# Tuning a nanobody against 6-carboxy-5,6,7,8-tetrahydropterin synthase

The target is 6-carboxy-5,6,7,8-tetrahydropterin synthase from the FCB group.

Target sequence: MPRATVVRRAHFNAAHRLHNPARSDEWNRATFGPCNNPNYHGHNYEVELCVEGEISPDTGYVIDVGILRALFDEHVHALLDHRNLNLDVDWFQDRQSSVENIAVFIWEQLAPRIPSGRLAIVRLWETPRNYAEYRGG

Starting nanobody, numbered sequentially along the chain: QVQLQESGGGLVQAGGSLRLSCVASGRISSTSMRVWFRQAPGKERKFVAAIYRGETYYAESVKGRFTISRDNAKNTVHLQMNSLKPEDTAVYYCHSSPPGSPEPYWGKGTQVTVSS

In silico complex, binder last:
């Protein structure tokens, strides 16, 4: 059976601040720079969801991309979009809201819910130039 | 808070029909995705069908034979299973989760047995 990776792009908009309360203000400003501004800042996040699996001989699909869209909408977009990640999202109360950790969050919401194939990569752009990939490990 | 209860399973001859129901209690939104999975003995749990808002999705092995539907007034999802085959024999599980939950909620399952 041939195998493929299907990629669906999605997006959400959110605000955040990078700050470690266990460290000094000097350490935080030096470490996070402008991302430590106490007034928060926002990004237009772009996401690629990569699902790997066998190509069905009956449909030609690895996964129905409509299902993947619906899962992202319900489990990621509804929780993150137009939110302050620090203040509105419980998962980030004890974790930095870095692009890396946001990719982990997205993985944790979607990977156990993929009904066909498996989630192989979450790729997340925080800006057009910067992204992180998470592969579950 | 969220609980899922399946019903309607049983023993049926090949070619027959069954209608499964999944009643949800708690805070399941009428727009939340509801999913049927099934698990044959010694096998992995496999996707059967899903409904999300008005959209329906089916596994290839059941497409054309099974129909998923939702009655939002009763907070109930149904799986109409026609033209049943012995390979449809499995425990059928209803599945849903509120947004932000680290794990989905599962019902206890209902046994479907299709005899030849």
């Amino acid at each position: 059976m041939p195998r493929a990776t299907v990629v669906r792009r999605a997006h959400f908009n959110a605000a955040h601040r990078l700050h470690n309360p266990a460290r000094s203000d000097e350490w935080n400003r030096a470490t996070f720079g402008p991302c430590n501004n106490p007034n928060y800042h926002g990004h237009n996040y772009e996401v690629e969801l990569c699902v790997e699996g066998e190509i069905s001989p009956d449909t030609g699909y690895v996964i129905d991309v409509g299902i993947l869209r619906a899962l992202f909408d319900e489990h990621v977009h509804a929780l993150l979009d137009h939110r302050n990640l620090n203040l509105d999202v419980d998962w980030f109360q004890d974790r930095q809201s870095s692009v890396e950790n946001i990719a982990v969050f997205i993985w944790e919401q979607l990977a156990p819910r993929i009904p066909s194939g498996r989630l192989a990569i979450v790729r997340l752009w925080e800006t057009p130039r910067n992204y992180a990939e998470y592969r579950g490990g | 808070q969220v609980q899922l209860q399946e019903s309607g399973g049983g023993l049926v001859q090949a070619g027959g029909s069954l209608r499964l129901s999944c009643v949800a209690s708690g805070r399941i939104s009428s727009t939340s995705m509801r999913v049927w999975f099934r698990q044959a003995p010694g096998k992995e749990r496999k996707f059967v069908a899903a409904i999300y808002r008005g959209e329906t999705y089916y596994a290839e092995s059941v497409k054309g034979r099974f129909t998923i539907s939702r009655d939002n007034a009763k907070n109930t999802v149904h799986l109409q299973m026609n033209s049943l085959k012995p390979e449809d024999t499995a425990v059928y599980y209803c599945h849903s989760s509120p947004p932000g939950s680290p794990e989905p909620y599962w019902g206890k399952g209902t046994q479907v047995t299709v005899s030849s």

All structures and binding effects described here come from computer predictions, not laboratory measurements.

## 1. What does leucine do at position 52?

Y52L, in the nanobody's CDR2, is predicted to weaken binding relative to the starting design, our reference. The tyrosine lies against the target's helical residues A70, D73 and E74 and hydrogen-bonds to D73. Leucine has neither the ring nor the hydroxyl, which may matter, but the mutant yields no reliable pose to inspect.

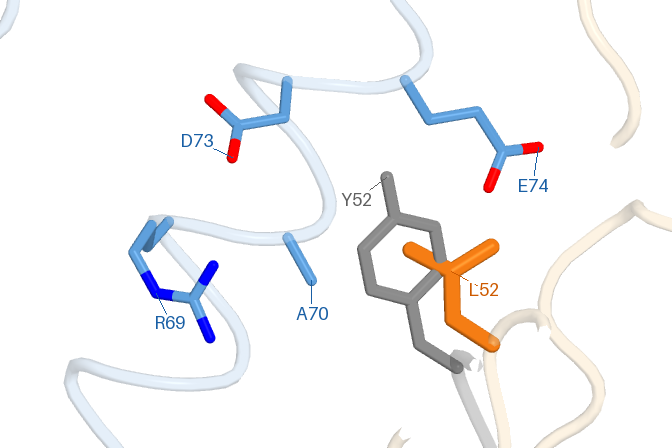
Y52L near target R69, A70, D73 and E74, with the old side chain gray, the new one orange and target residues blue. In every panel, a dashed line is a polar contact in that particular model; the text goes by what most predictions agree on, which may be fewer bonds.

## 2. Does position 98 prefer proline or leucine?

Computed binding goes down with P98L. This CDR3 proline only grazes the target's H75, and the mutant's placement is uncertain, so the contacts do not explain the drop.

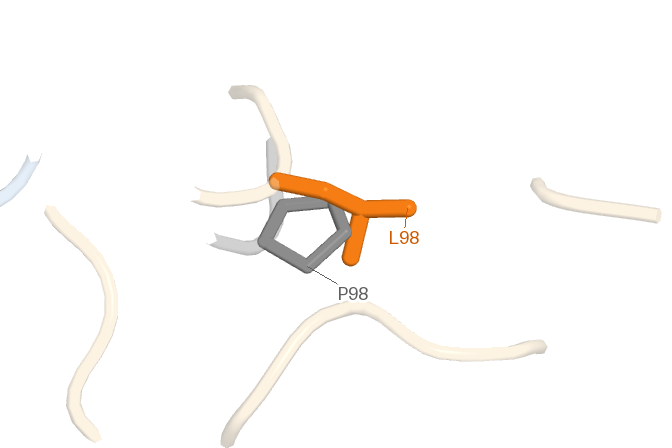
P98L, with no target residue close enough to draw.

## 3. How does threonine compare with tyrosine at 52?

Y52T leaves predicted binding about the same, and the reference stays. Threonine merely brushes target A70 and E74, without tyrosine's bond to D73, and the nanobody shifts.

Its S32 and Y57 lose hydrogen bonds to target E74 and G66, and its F47 leaves target P115. In exchange, nanobody M33, V35 and F37 gain packing against target E74, I67 and P115, respectively. These gains may offset the losses.

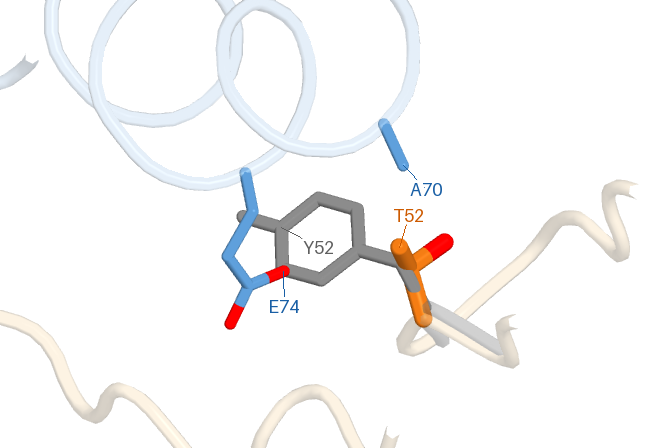
Y52T near target A70 and E74, with the old binder laid onto the new pose.

## 4. What happens with valine at 57?

The calculation disfavors Y57V. In the reference, this CDR2 tyrosine rests against target D64, G66 and I67 and hydrogen-bonds to the backbone of G66. Valine is short and its side chain cannot hydrogen-bond, a plausible cause, though no dependable pose emerges.

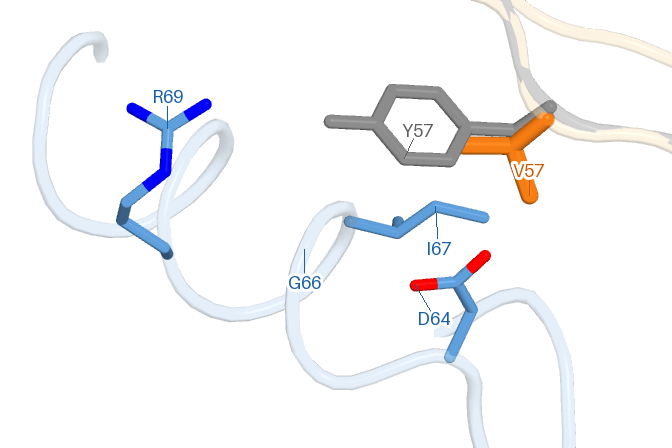
Y57V laid onto the earlier design's pose, near target D64, G66, I67 and R69.

## 5. And with leucine at 57?

Y57L is predicted to bind more weakly than the reference, with an uncertain pose. Leucine reaches farther than valine but still lacks tyrosine's flat ring and hydroxyl. Hydrophobic bulk alone seems insufficient beside target G66 and I67.

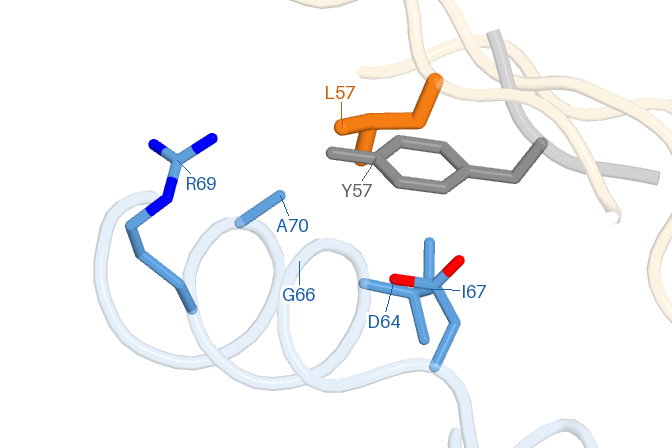
Y57L near target D64, G66, I67, R69 and A70.

## 6. What does glycine do at 52?

Predicted binding is weaker with Y52G. Glycine leaves no side chain to cover target A70 or bond with D73. The model cannot place this mutant with confidence, and there is no sign of the compensation seen with threonine.

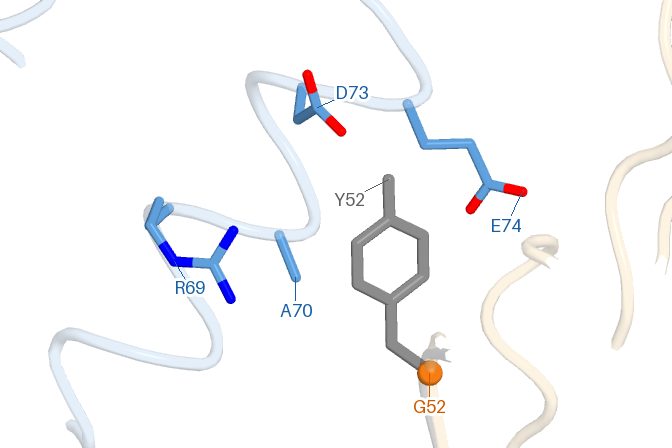
Y52G laid onto the earlier design's pose, near target R69, A70, D73 and E74.

## 7. Serine or asparagine at 32?

S32N is predicted to strengthen binding and becomes the reference. Both versions of this CDR1 residue hydrogen-bond to target E74, while the mutant loses a backbone bond from nanobody S101 to target R113. Asparagine's longer amide side chain may meet the carboxylate more comfortably, but the contacts alone do not account for the gain.

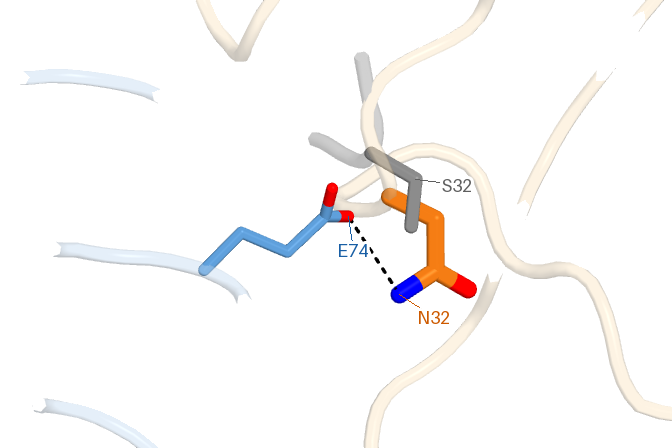
S32N beside target E74.

## 8. How does tryptophan fare at 100?

Computed binding falls sharply with G100W. The CDR3 glycine makes only glancing contact with target L79, and the mutant has no trustworthy pose. Glycine permits backbone angles that other residues resist, so tryptophan may distort the loop, or simply be too large.

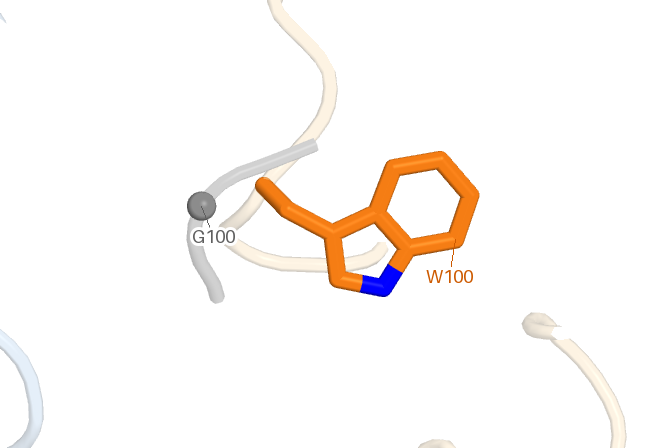
G100W, with no target residue close enough to draw.

## 9. Serine or asparagine at 97?

S97N is disfavored by the calculation. The CDR3 serine hydrogen-bonds to target R113. Asparagine keeps a bond to that residue and adds packing against both it and target H75. Extra contact evidently need not help, and these contacts leave the decline unexplained.

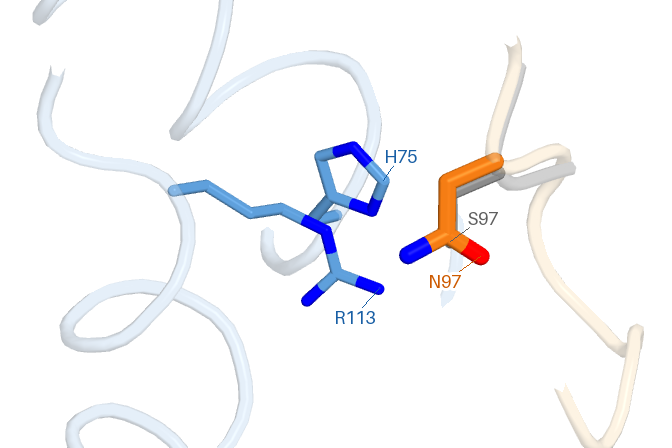
S97N beside target H75 and R113.

## 10. What does leucine change at 104?

P104L is predicted to bind much more tightly, making S32N+P104L the reference. The CDR3 proline has no lasting contact with the target, whereas leucine lies against target R113. The backbone bond from nanobody S101 to R113 also returns.

Although arginine is charged at its tip, its hydrocarbon stem is a good partner for a nonpolar side chain. That packing probably helps, and removing proline may also let the loop settle differently.

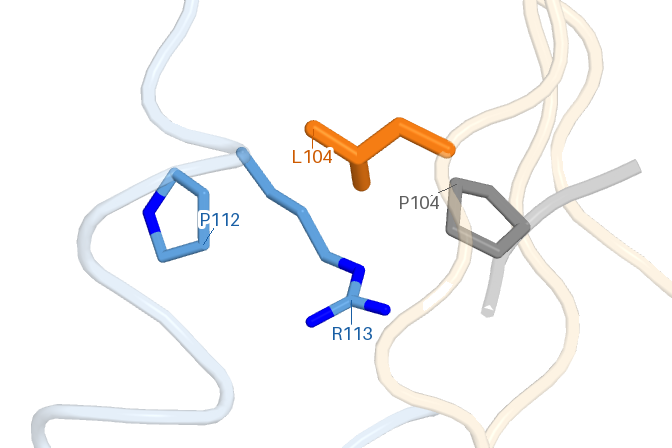
P104L beside target P112 and R113.

## 11. What if position 97 has no side chain?

With S97G, predicted binding is weaker. Serine's hydrogen bond to target R113 gives way to one made through the glycine backbone. Since asparagine also falls short, the site seems to suit a small hydroxyl-bearing side chain in particular.

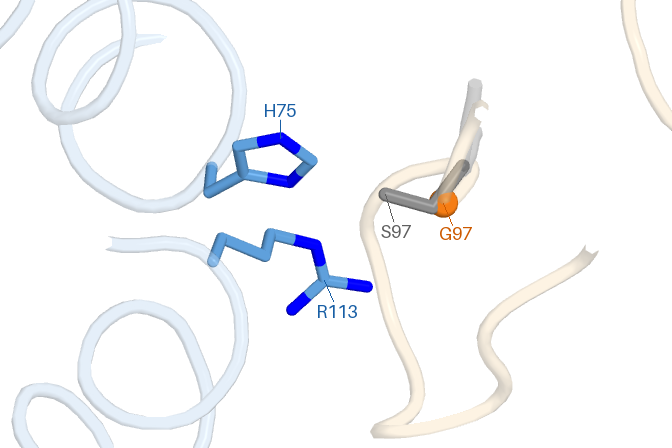
S97G beside target H75 and R113.

## 12. What does a negative charge do at 52?

Y52D is predicted to weaken binding greatly, and no reliable pose is found. It gives up tyrosine's packing and hydrogen bond and puts a carboxylate where the ring meets target D73 and E74. Repulsion between like charges would explain why the penalty is so severe.

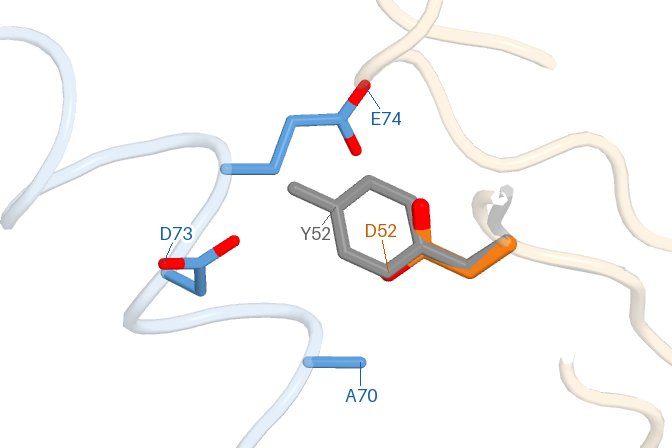
Y52D laid onto the earlier design's pose, near target A70, D73 and E74.

## 13. Proline or isoleucine at 99?

Computed binding goes down with P99I. The CDR3 proline nestles against target E74 and L79, while isoleucine keeps only L79. New packing elsewhere, from nanobody E60 to target D58 and nanobody L104 to target P112, does not make up the difference. Proline's compact ring may both fit the helix surface and brace the loop.

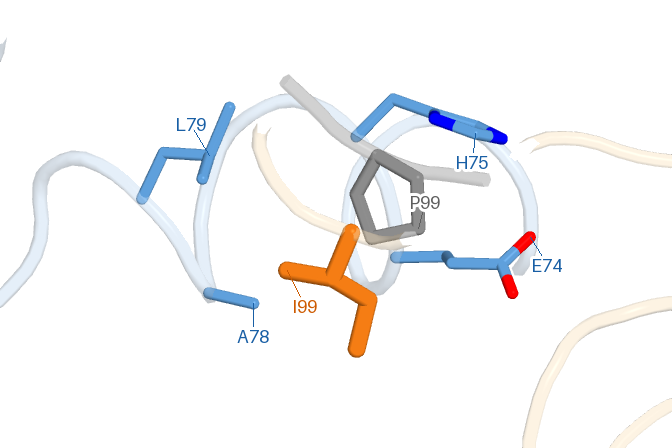
P99I near target E74, H75, A78 and L79.

## 14. How does glutamate behave at 101?

The calculation strongly disfavors S101E. This CDR3 position keeps its backbone bond to target R113, but glutamate forms no salt bridge. Nanobody N32 gains a backbone bond to target E74, and nanobody Y52 loses its bond to target D73. An unpaired acid near a largely acidic helix could be costly, though the contacts do not explain so large a drop.

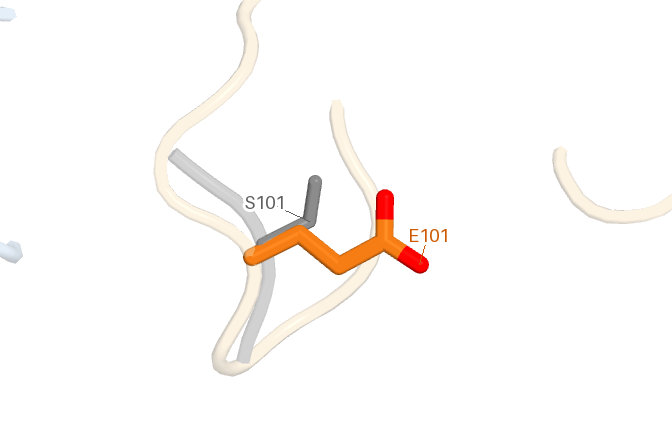
S101E, with no target residue close enough to draw.

## 15. What does valine at 57 do in the current reference?

Y57V, now added to S32N+P104L, is predicted to bind far more weakly. Here the tyrosine lies against target G66 and I67 and hydrogen-bonds to target R69 and the G66 backbone. Valine retains only packing against G66.

The changes spread. Nanobody Y52 loses its packing against target A70 and its bond to D73, nanobody F47 leaves target P115, and nanobody E55 ends up near the like-charged D73. Nanobody S97 gains contacts with target H75 and R113, but they are not enough. Y57 appears to help position its neighbors.

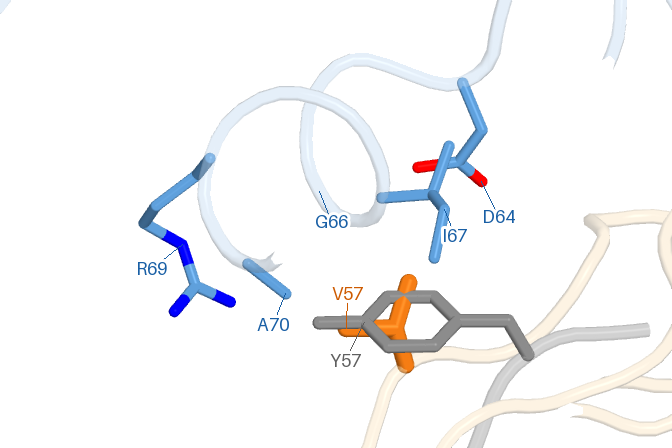
Y57V near target D64, G66, I67, R69 and A70.

## 16. What does leucine at 98 do in the current reference?

Added to S32N+P104L, P98L is favored by the calculation and becomes part of the reference. Proline and leucine both only skim target H75 and R113, so the contacts offer no explanation.

The same mutation lowers computed binding in the starting design. Perhaps P104L changes which shapes CDR3 can adopt, but no mutant separates its influence on P98L from that of S32N.

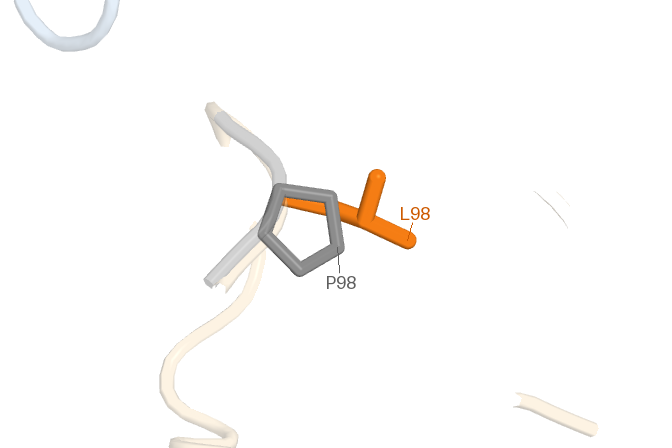
P98L in the later background, with no target residue close enough to draw.

## 17. How does arginine compare with tyrosine at 57?

Predicted binding is weaker with Y57R, so the reference stands. Arginine forms a salt bridge with target D64 and keeps packing against G66 and I67. However, it gives up tyrosine's hydrogen bonds to G66 and R69 and its contact with A70, and brings a positive charge near R69.

Nanobody M33 also loses target I67, and nanobody Y52 its bond to target D73. The salt bridge apparently cannot pay for all this.

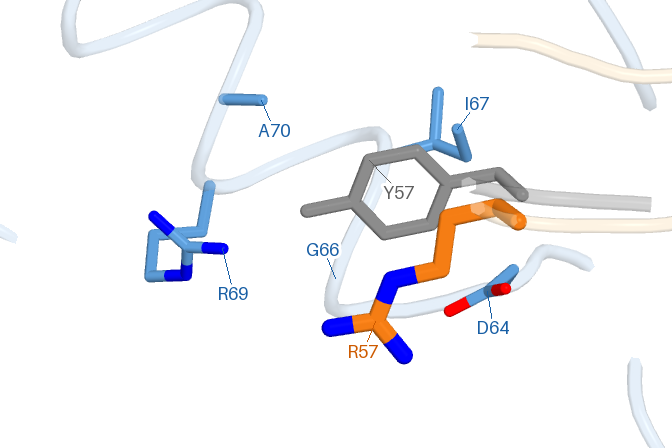
Y57R near target D64, G66, I67, R69 and A70.

## What does this target want from a binder?

The best design is S32N+P98L+P104L. It is predicted to bind much more tightly than the start, with a confidently modelled interface.

Final nanobody: QVQLQESGGGLVQAGGSLRLSCVASGRISSTNMRVWFRQAPGKERKFVAAIYRGETYYAESVKGRFTISRDNAKNTVHLQMNSLKPEDTAVYYCHSSLPGSPELYWGKGTQVTVSS

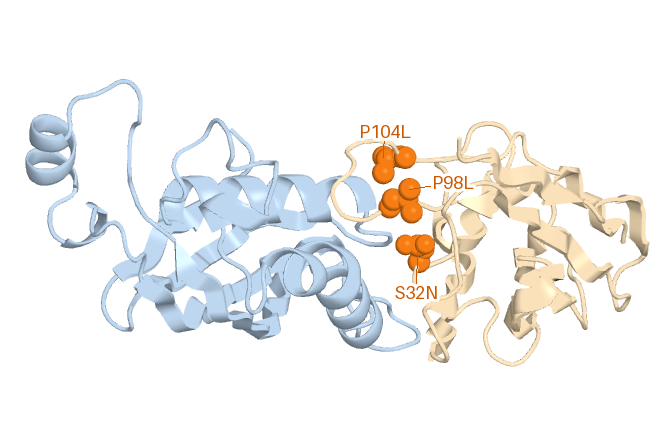
The final complex, with the target pale blue, the binder pale orange and side chains that differ from the start as orange spheres.

Along the target helix from G66 to H75, the predictions favor side chains that combine packing with hydrogen bonding. Nanobody Y57 covers target G66, I67 and A70 and bonds to G66 and R69, and every replacement tried lowers computed binding. Nanobody Y52 covers target A70, D73 and E74 and bonds to D73. Only threonine roughly matches it, in a shifted pose. At nanobody position 32, asparagine is favored over serine as a partner for target E74.

Around target R113, the predictions favor a small hydroxyl at nanobody position 97 and leucine at 104, with the S101 backbone adding a hydrogen bond. They also favor keeping the nanobody's P99 against target E74, H75 and L79. Leucine at 98 is favored only in the background containing N32 and L104.

Other modelled contacts go untested by mutation. Nanobody M33 sits against target I67, A70 and L71, framework residues F37 and F47 meet target P115, and nanobody E55 forms a salt bridge with target R69.

The predictions argue against acids at nanobody positions 52 and 101, tryptophan in place of G100, and purely aliphatic substitutes for either interface tyrosine. They also caution against trading a well-fitted side chain for a new salt bridge or extra contact alone.